Side-chain changes in a minibinder against RecU

A phenylalanine on a helix, next to strands bearing valine, leucine and isoleucine, marks this site on the Holliday junction resolvase RecU from Sporolactobacillus. An 81-residue minibinder was modelled against it. Every structure and effect on binding described here came from computation, and none was measured.

Target sequence: MTNYRNRGMQLEREIESSNISYQFTRTAVIQKIATPMKKLNDKAVFSEKSTIDFLGILRGRGIAFDAKETTNPTCFPLKNVKEHQQRFLENFRVTGGISFVLVRFVVHQETFILTSMQLAQWWKDMAYGGRKSIPYTWFIENCEQVKSRNGIAIDYLRPFLGGKVTT

Starting binder: DDDDDDRRRRRRRRRVIRKARRAIRRLARKIRRTDNAADKKQYKNRKMILTAALSSLESLDHDTASYISTLQLQMIIDAFE

Predicted starting complex, target first:
């Protein structure tokens, strides 16, 4: 079976590498939440649907996020975010946490922070008949881009440390 | 009415603190019992996160934007279990 490739998990590998660096420098402790490995049974699968990809602490604040890649060069489909993921991120934000989706456009090799507040607005607009995808140009105009920096594979925490993310 | 709401909030806070402490103790036991290095590291990270979150919640000077709320600590506990 050759459908599974480490290539589809490249962003997550970069995040895990970055998390090691953040822990080493005492910047943050961030843990990837494992997806249950059981291929059977309804209850294990349903528990999976309630989890977040990454969860941790940054300077005493809770931080939670999912990582998504898209091969579409012009938009990010909202269906790439599961309903339970959107709900968790929004609930985490409204209770005082930092939450977002880290979105990579593979064709452009660009990675952006889509805040929970931004995601919630697009999700709401879709529910009332609006677009089902976020244009790539909207990310360019409205989102912080994150890059490799100072030996960190993807320095996704930088906008939150510098106060550049306005949520 | 307002007094009842305050008592409810304080009871919820105490309950979530107890749950966090129990989760930390369970993780400490898992760390001792687990030989697999990757699993042990995962449990250690979860314990560090919960410990830091609980410390943040218990601080009386936590009125800044950096503190952890009771509801957020509950979400963290639930996400780890």
């Amino acid at each position: 079976m050759t459908n599974y490739r480490n290539r589809g998990m490249q962003l997550e590998r970069e995040i895990e590498s970055s998390n090691i660096s953040y822990q080493f420098t005492r910047t943050a402790v961030i843990q990837k939440i494992a997806t249950p490995m059981k291929k059977l049974n309804d209850k294990a699968v349903f528990s999976e649907k309630s989890t977040i990809d990454f969860l941790g602490i940054l300077r005493g604040r809770g931080i939670a996020f999912d990582a998504k890649e898209t091969t579409n060069p012009t938009c990010f489909p909202l269906k790439n975010v599961k309903e339970h993921q959107q709900r968790f991120l929004e609930n985490f934000r409204v209770t005082g946490g930092i939450s977002f989706v880290l979105v990579r456009f593979v064709v452009h090799q660009e990675t952006f922070i889509l805040t929970s507040m931004q995601l919630a607005q697009w999700w709401k607009d879709m529910a009332y008949g609006g677009r089902k995808s976020i244009p790539y140009t909207w990310f360019i105009e409205n989102c912080e881009q994150v890059k490799s920096r100072n030996g960190i594979a993807i320095d996704y925490l930088r906008p939150f440390l510098g106060g550049k993310v306005t949520t | 009415d307002d007094d009842d709401d305050d008592r409810r909030r304080r009871r919820r806070r105490r309950r979530v603190i107890r749950k966090a402490r129990r989760a930390i103790r369970r993780l400490a036991r898992k760390i001792r019992r687990t030989d697999n290095a990757a699993d042990k590291k995962q449990y250690k990270n979860r314990k560090m996160i919960l410990t830091a979150a609980l410390s943040s919640l218990e601080s009386l000077d936590h009125d800044t934007a950096s503190y952890i709320s009771t509801l957020q600590l509950q979400m963290i506990i639930d996400a780890f279990e």

The binder's second helix lay across the target's Val29, Gln31 and Ile57, while its third helix met that phenylalanine, Phe92, along with Phe88, Thr95 and Leu55. Each design was made from, and compared with, the best one so far, called the reference. At first this was the starting binder.

The first design combined Asn45Phe and Gln72Met. In helix 2, Asn45 had hydrogen-bonded to the target's Gln23 and Gln31, and in helix 3, Gln72 had rested on its Phe92. Predicted binding was far weaker, and no reliable pose emerged. Phenylalanine cannot replace an amide's hydrogen bonds, a plausible cost, though either change could have been responsible.

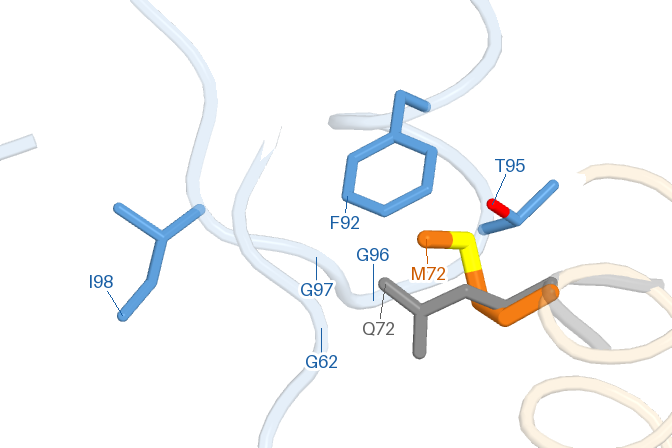
Gln72Met overlaid on the reference pose near target Phe92 and Thr95, with the old side chain gray, the new one orange and target residues blue. Only one of the repeated predictions is pictured each time, with dashes for its possible hydrogen bonds; the text follows the consensus of the predictions, so the two can differ.

Arg46Phe and Ile49Leu both fell in helix 2, where Arg46 had grazed target Gln31 and Ile49 had sat against target Val29, Gly56 and Ile57. The pair was predicted to diminish binding sharply. Phe46 reached the target's Ile33, and Leu49 shifted to its Gln31, Leu55 and Gly56. Binder Asn45 lost its original hydrogen bonds, gaining a backbone one to Gln31, so the new hydrophobic contacts may have come at the expense of the polar fit.

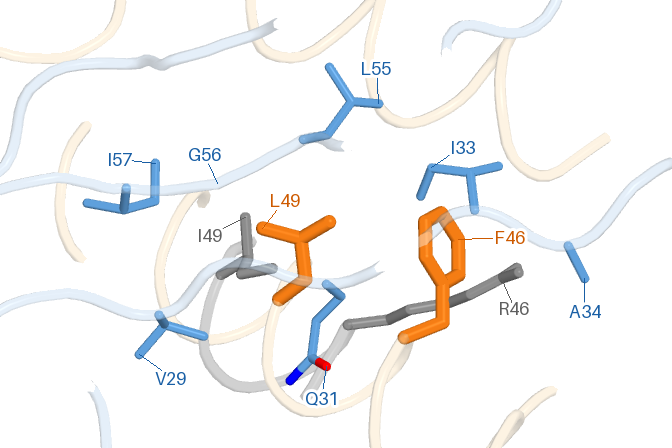
Ile49Leu and Arg46Phe with target Val29, Gln31, Ile33 and Leu55.

In helix 3, Ser69Leu was paired with Met75Trp. Ser69 had hydrogen-bonded to the backbone of target Thr95, and Met75 had nestled among target Phe88, Asn91 and Phe92. By the model, this design was much less likely to bind, and its placement was uncertain. The rigid indole may have been too bulky, and leucine has no hydroxyl to offer the backbone.

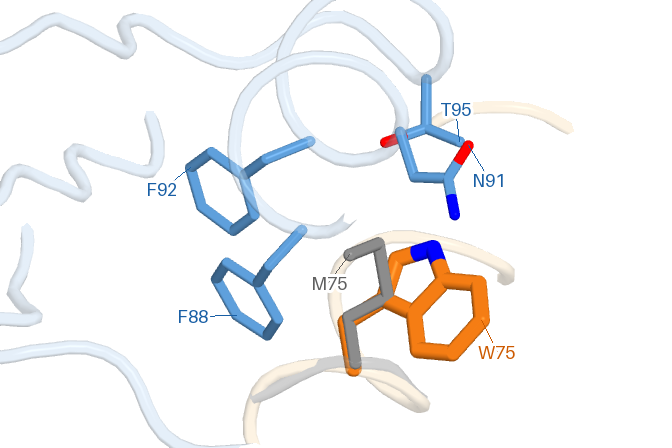
Met75Trp overlaid on the reference pose beside target Phe88, Asn91 and Phe92.

Ile49Asp and Ser69Tyr replaced the isoleucine lying on the target's strands and the serine bonded to its Thr95. They were predicted to be highly deleterious, and the model settled on no dependable pose. Burying a carboxylate against valine and isoleucine is generally costly, which could explain the result, though the tyrosine may have contributed.

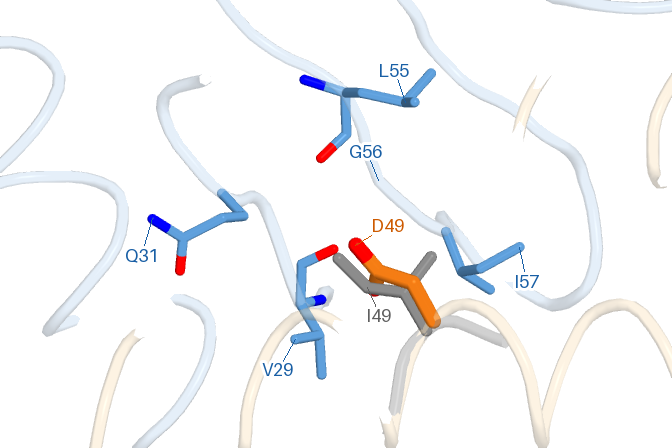
Ile49Asp overlaid on the reference pose by target Val29, Gly56 and Ile57.

Next came Arg46His and Ser69Asp, at the light contact with target Gln31 and the bond to target Thr95. Predicted binding was much weaker. His46 still only brushed Gln31, while Asp69 touched Thr95 without a hydrogen bond, and binder Asn45 and Ile49 slipped off target Val29 and Ile57, respectively. A charged aspartate cannot donate to a backbone carbonyl, which may have mattered alongside the looser packing.

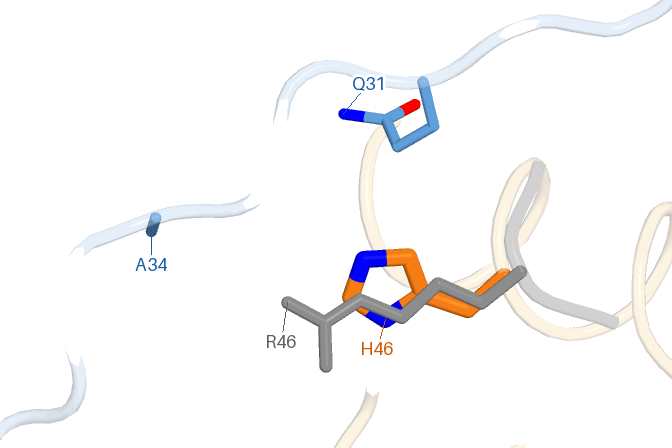
Arg46His with target Gln31 and Ala34.

Gln42His changed a helix 2 residue that had skimmed target Gln31, and Met75Tyr changed the methionine among target Phe88, Asn91 and Phe92. Together they were predicted to be very damaging. Yet His42 gained hydrogen bonds to Gln31, and Tyr75 kept the methionine's partners. Binder Asn45 and Ile49 again lost their contacts with target Val29 and Ile57, suggesting that extra hydrogen bonds did not make up for poorer seating.

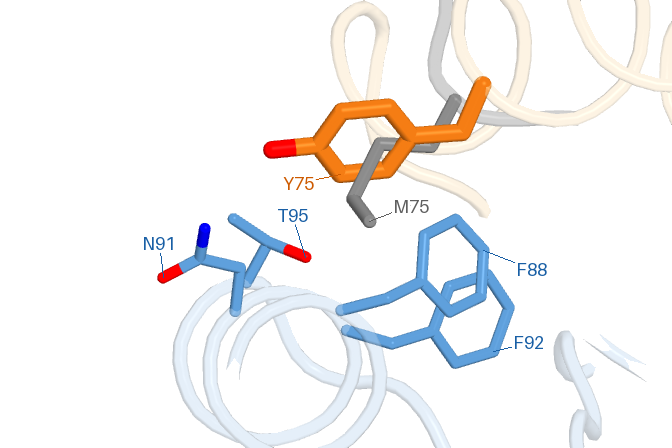
Met75Tyr with target Phe88, Asn91 and Phe92.

Leu71Phe and Phe80Met altered helix 3, where Leu71 had touched target Thr95 and Phe80 had covered target Ile33 and Leu55. Predicted binding was weaker, though less drastically. Both new residues kept those partners, but binder Gln72 moved from target Phe92 toward Thr95 and Gly96. That shift, or the loss of a broad ring at position 80, might account for the decline.

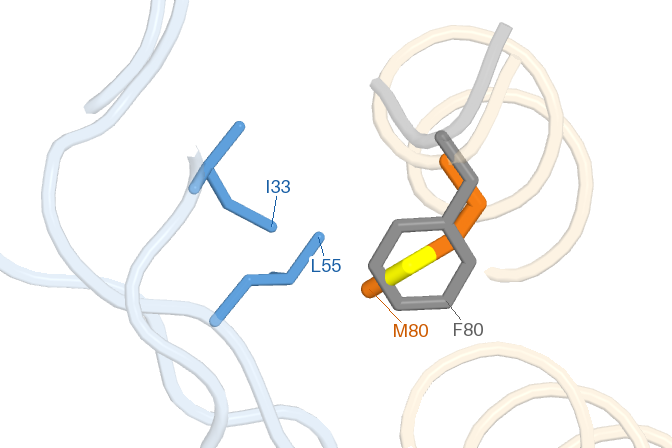
Phe80Met with target Ile33 and Leu55.

Ala52Ser, at a helix 2 contact with target Ile57, was combined with Ser69Tyr, at the bond to target Thr95. This was predicted to diminish binding greatly. Ser52 still met Ile57, whereas Tyr69 found no lasting partner and binder Gln72 took over bonding to the Thr95 backbone. A hydroxyl against isoleucine may be unfavorable, but the contacts do not clearly explain so large a loss.

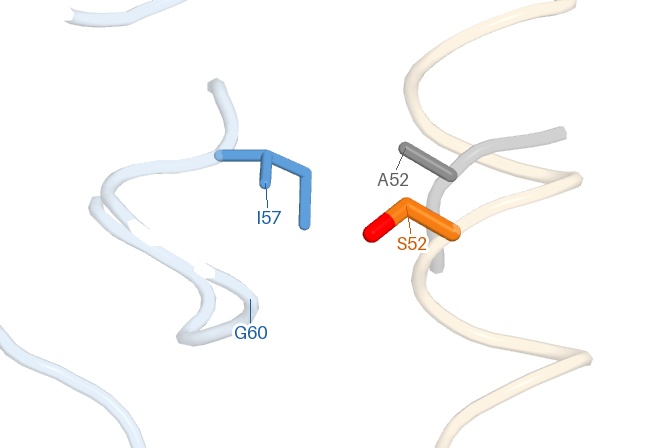
Ala52Ser with target Ile57 and Gly60.

Ile49Tyr and Ala53Gln enlarged neighbors on helix 2. Ile49 had lain on the target's Val29, Gly56 and Ile57, and Ala53 had just reached Ile57. The design was far less likely to bind, by the model, and could not be placed with confidence. The larger side chains perhaps held the helix off the strands.

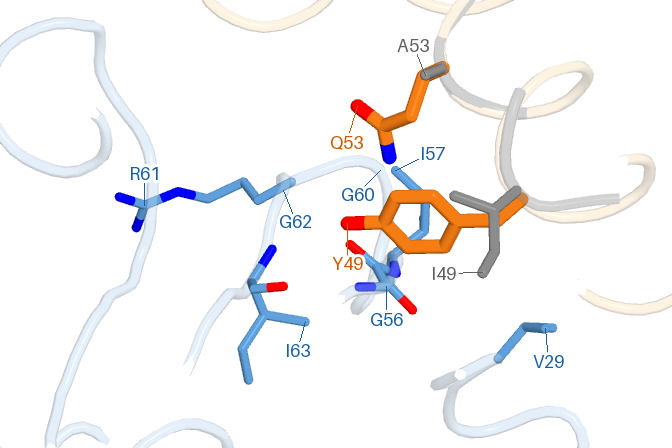
Ile49Tyr and Ala53Gln overlaid on the reference pose near target Val29, Gly56 and Ile57.

Met75Glu and Phe80Ile changed the residues that had met the target's helical phenylalanines and its Ile33 and Leu55. The predicted effect was strongly deleterious. The binder adopted a different pose, with Glu75 hydrogen-bonded to target Gln23 and Ile80 on target Ile57. A charge probably suited the aromatic patch poorly, although the smaller residue at 80 could also have encouraged the move.

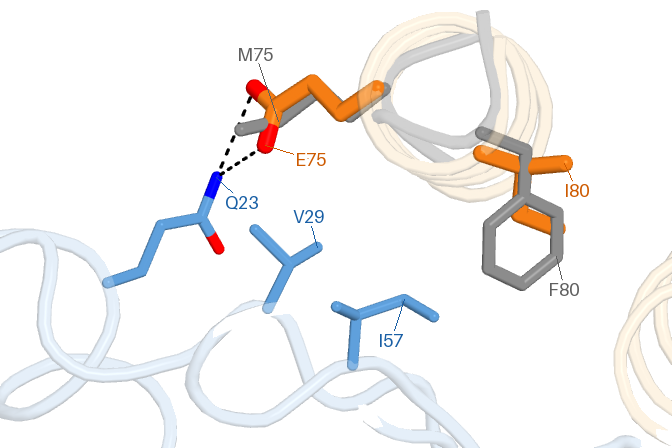
Met75Glu and Phe80Ile with target Gln23, Val29 and Ile57, the earlier binder overlaid on the new pose.

Tyr67Ser removed a helix 3 ring that had scarcely reached target Gly60, while Met75Phe put one beside target Phe88, Asn91 and Phe92. Predicted binding was again far weaker. Ser67 only grazed target Thr95 and Gly96. Phe75 kept Phe88 but otherwise turned to target Ile52 and Leu55, and binder Phe80 lost Leu55. The two rings may have competed for the same surface.

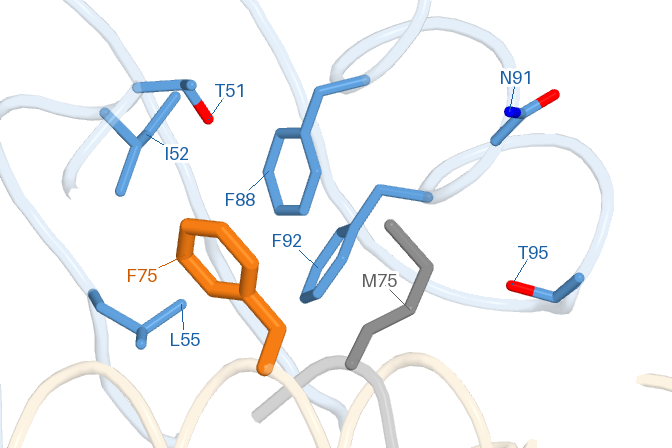
Met75Phe with target Ile52, Leu55, Phe88 and Phe92.

Leu71Ile and Ile76Met exchanged hydrophobic residues in helix 3 that had touched target Thr95 and Leu55, respectively. They were predicted to boost binding, and both were carried into a new reference. Ile71 stayed on Thr95, while Met76 spanned Leu55 and target Phe92. Its longer, flexible chain plausibly filled the space between strand and helix, although neither change was tested alone.

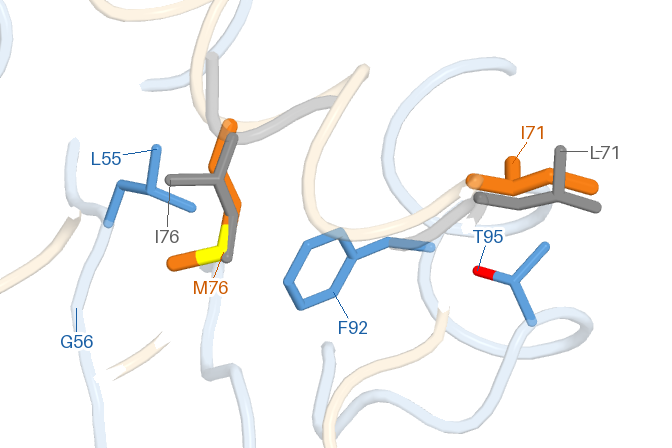
Ile76Met and Leu71Ile with target Leu55, Phe92 and Thr95.

Asp1Pro and Ile68Lys followed. The terminal Asp1 had no stable target contact, and Ile68 in helix 3 lay against target Ile57 and Arg61 in this reference. The pair was predicted to be beneficial, and this design became the reference. Pro1 also lacked a steady partner, while Lys68 rested on target Thr95. Binder Gln72 gained hydrogen bonds to Thr95 and the target's Phe92 backbone, as binder Ser69 lost its bond. That rearrangement may explain the gain, but a contribution from proline cannot be excluded.

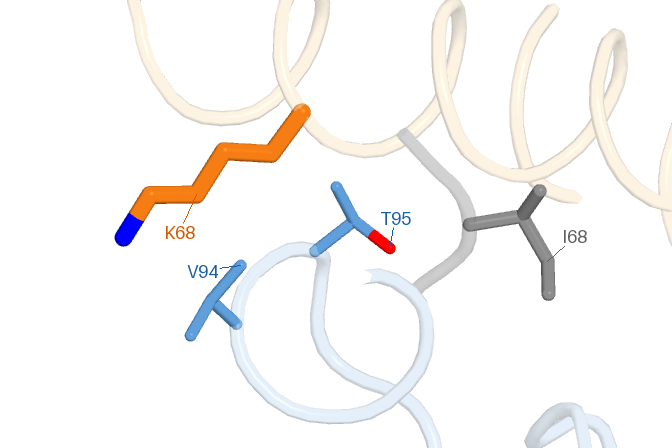
Ile68Lys with target Val94 and Thr95, the earlier binder overlaid on the new pose.

Ser56Arg in helix 2 was tried with Ala79Val in helix 3. Ser56 by then only brushed target Gly60, and Ala79 touched target Phe88. The combination was predicted to be roughly neutral and was not kept. Val79 extended its reach to target Ile33, Ile52 and Leu55, but Arg56 sat near the target's like-charged Arg61, and binder Phe80 lost a contact with target Gln31. Added packing and repulsion may have cancelled out.

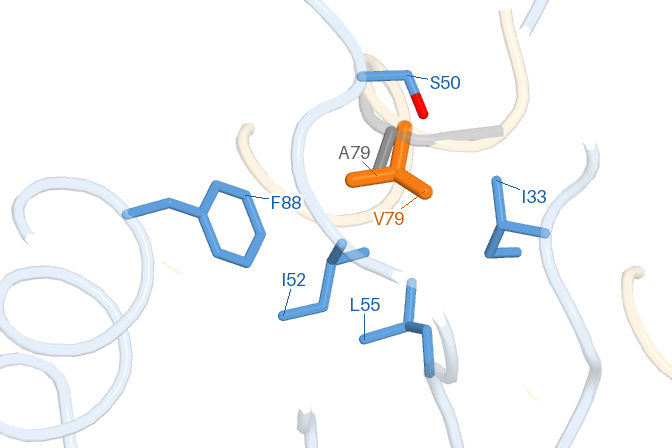
Ala79Val with target Ile33, Ile52, Leu55 and Phe88.

Arg46Glu and Ile49Ala revisited the glancing contact with target Gln31 and the packing on target Val29, Gly56 and Ile57. They were predicted to be severely damaging, leaving no trustworthy pose. Alanine was probably too short to cover the strands, though the charge reversal could share the blame.

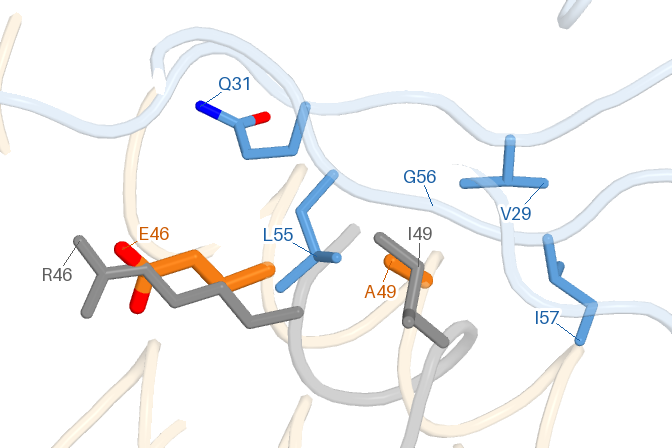
Ile49Ala and Arg46Glu with target Val29, Gln31, Gly56 and Ile57.

The best design overall carried Asp1Pro, Ile68Lys, Leu71Ile and Ile76Met. Its predicted binding was far stronger than that of the starting binder, and its interface was modelled with confidence.

Final binder: PDDDDDRRRRRRRRRVIRKARRAIRRLARKIRRTDNAADKKQYKNRKMILTAALSSLESLDHDTASYKSTIQLQMMIDAFE

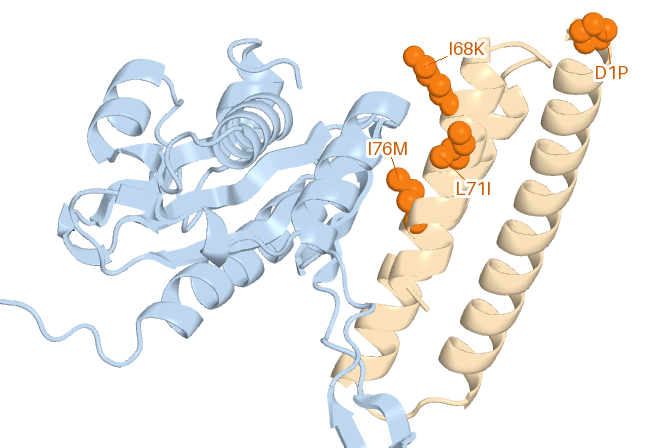
The whole final complex, with the target pale blue, the binder pale orange and side chains that differ from the start as orange spheres.

On helix 2, the predictions favor isoleucine at 49 over the target's Val29, Gly56 and Ile57, flanked by the binder's Met48 and small Ala52, with Asn45 hydrogen-bonding to target Gln23 and Gln31. On helix 3, they favor flexible methionines at 75 and 76 against target Phe88, Phe92 and Leu55, and phenylalanine at 80 over target Ile33 and Leu55. Around target Thr95, the preferred arrangement has the binder's Lys68 and Ile71 supplying packing and its Gln72 supplying hydrogen bonds.

The predictions argue against aromatic or acidic residues at binder position 75, against shrinking, enlarging, charging or even rebranching Ile49, and more tentatively against a positive charge at 56, near target Arg61. Because all changes came in pairs, these preferences are inferences, best supported at 49 and 75, where every design with a replacement had much weaker predicted binding.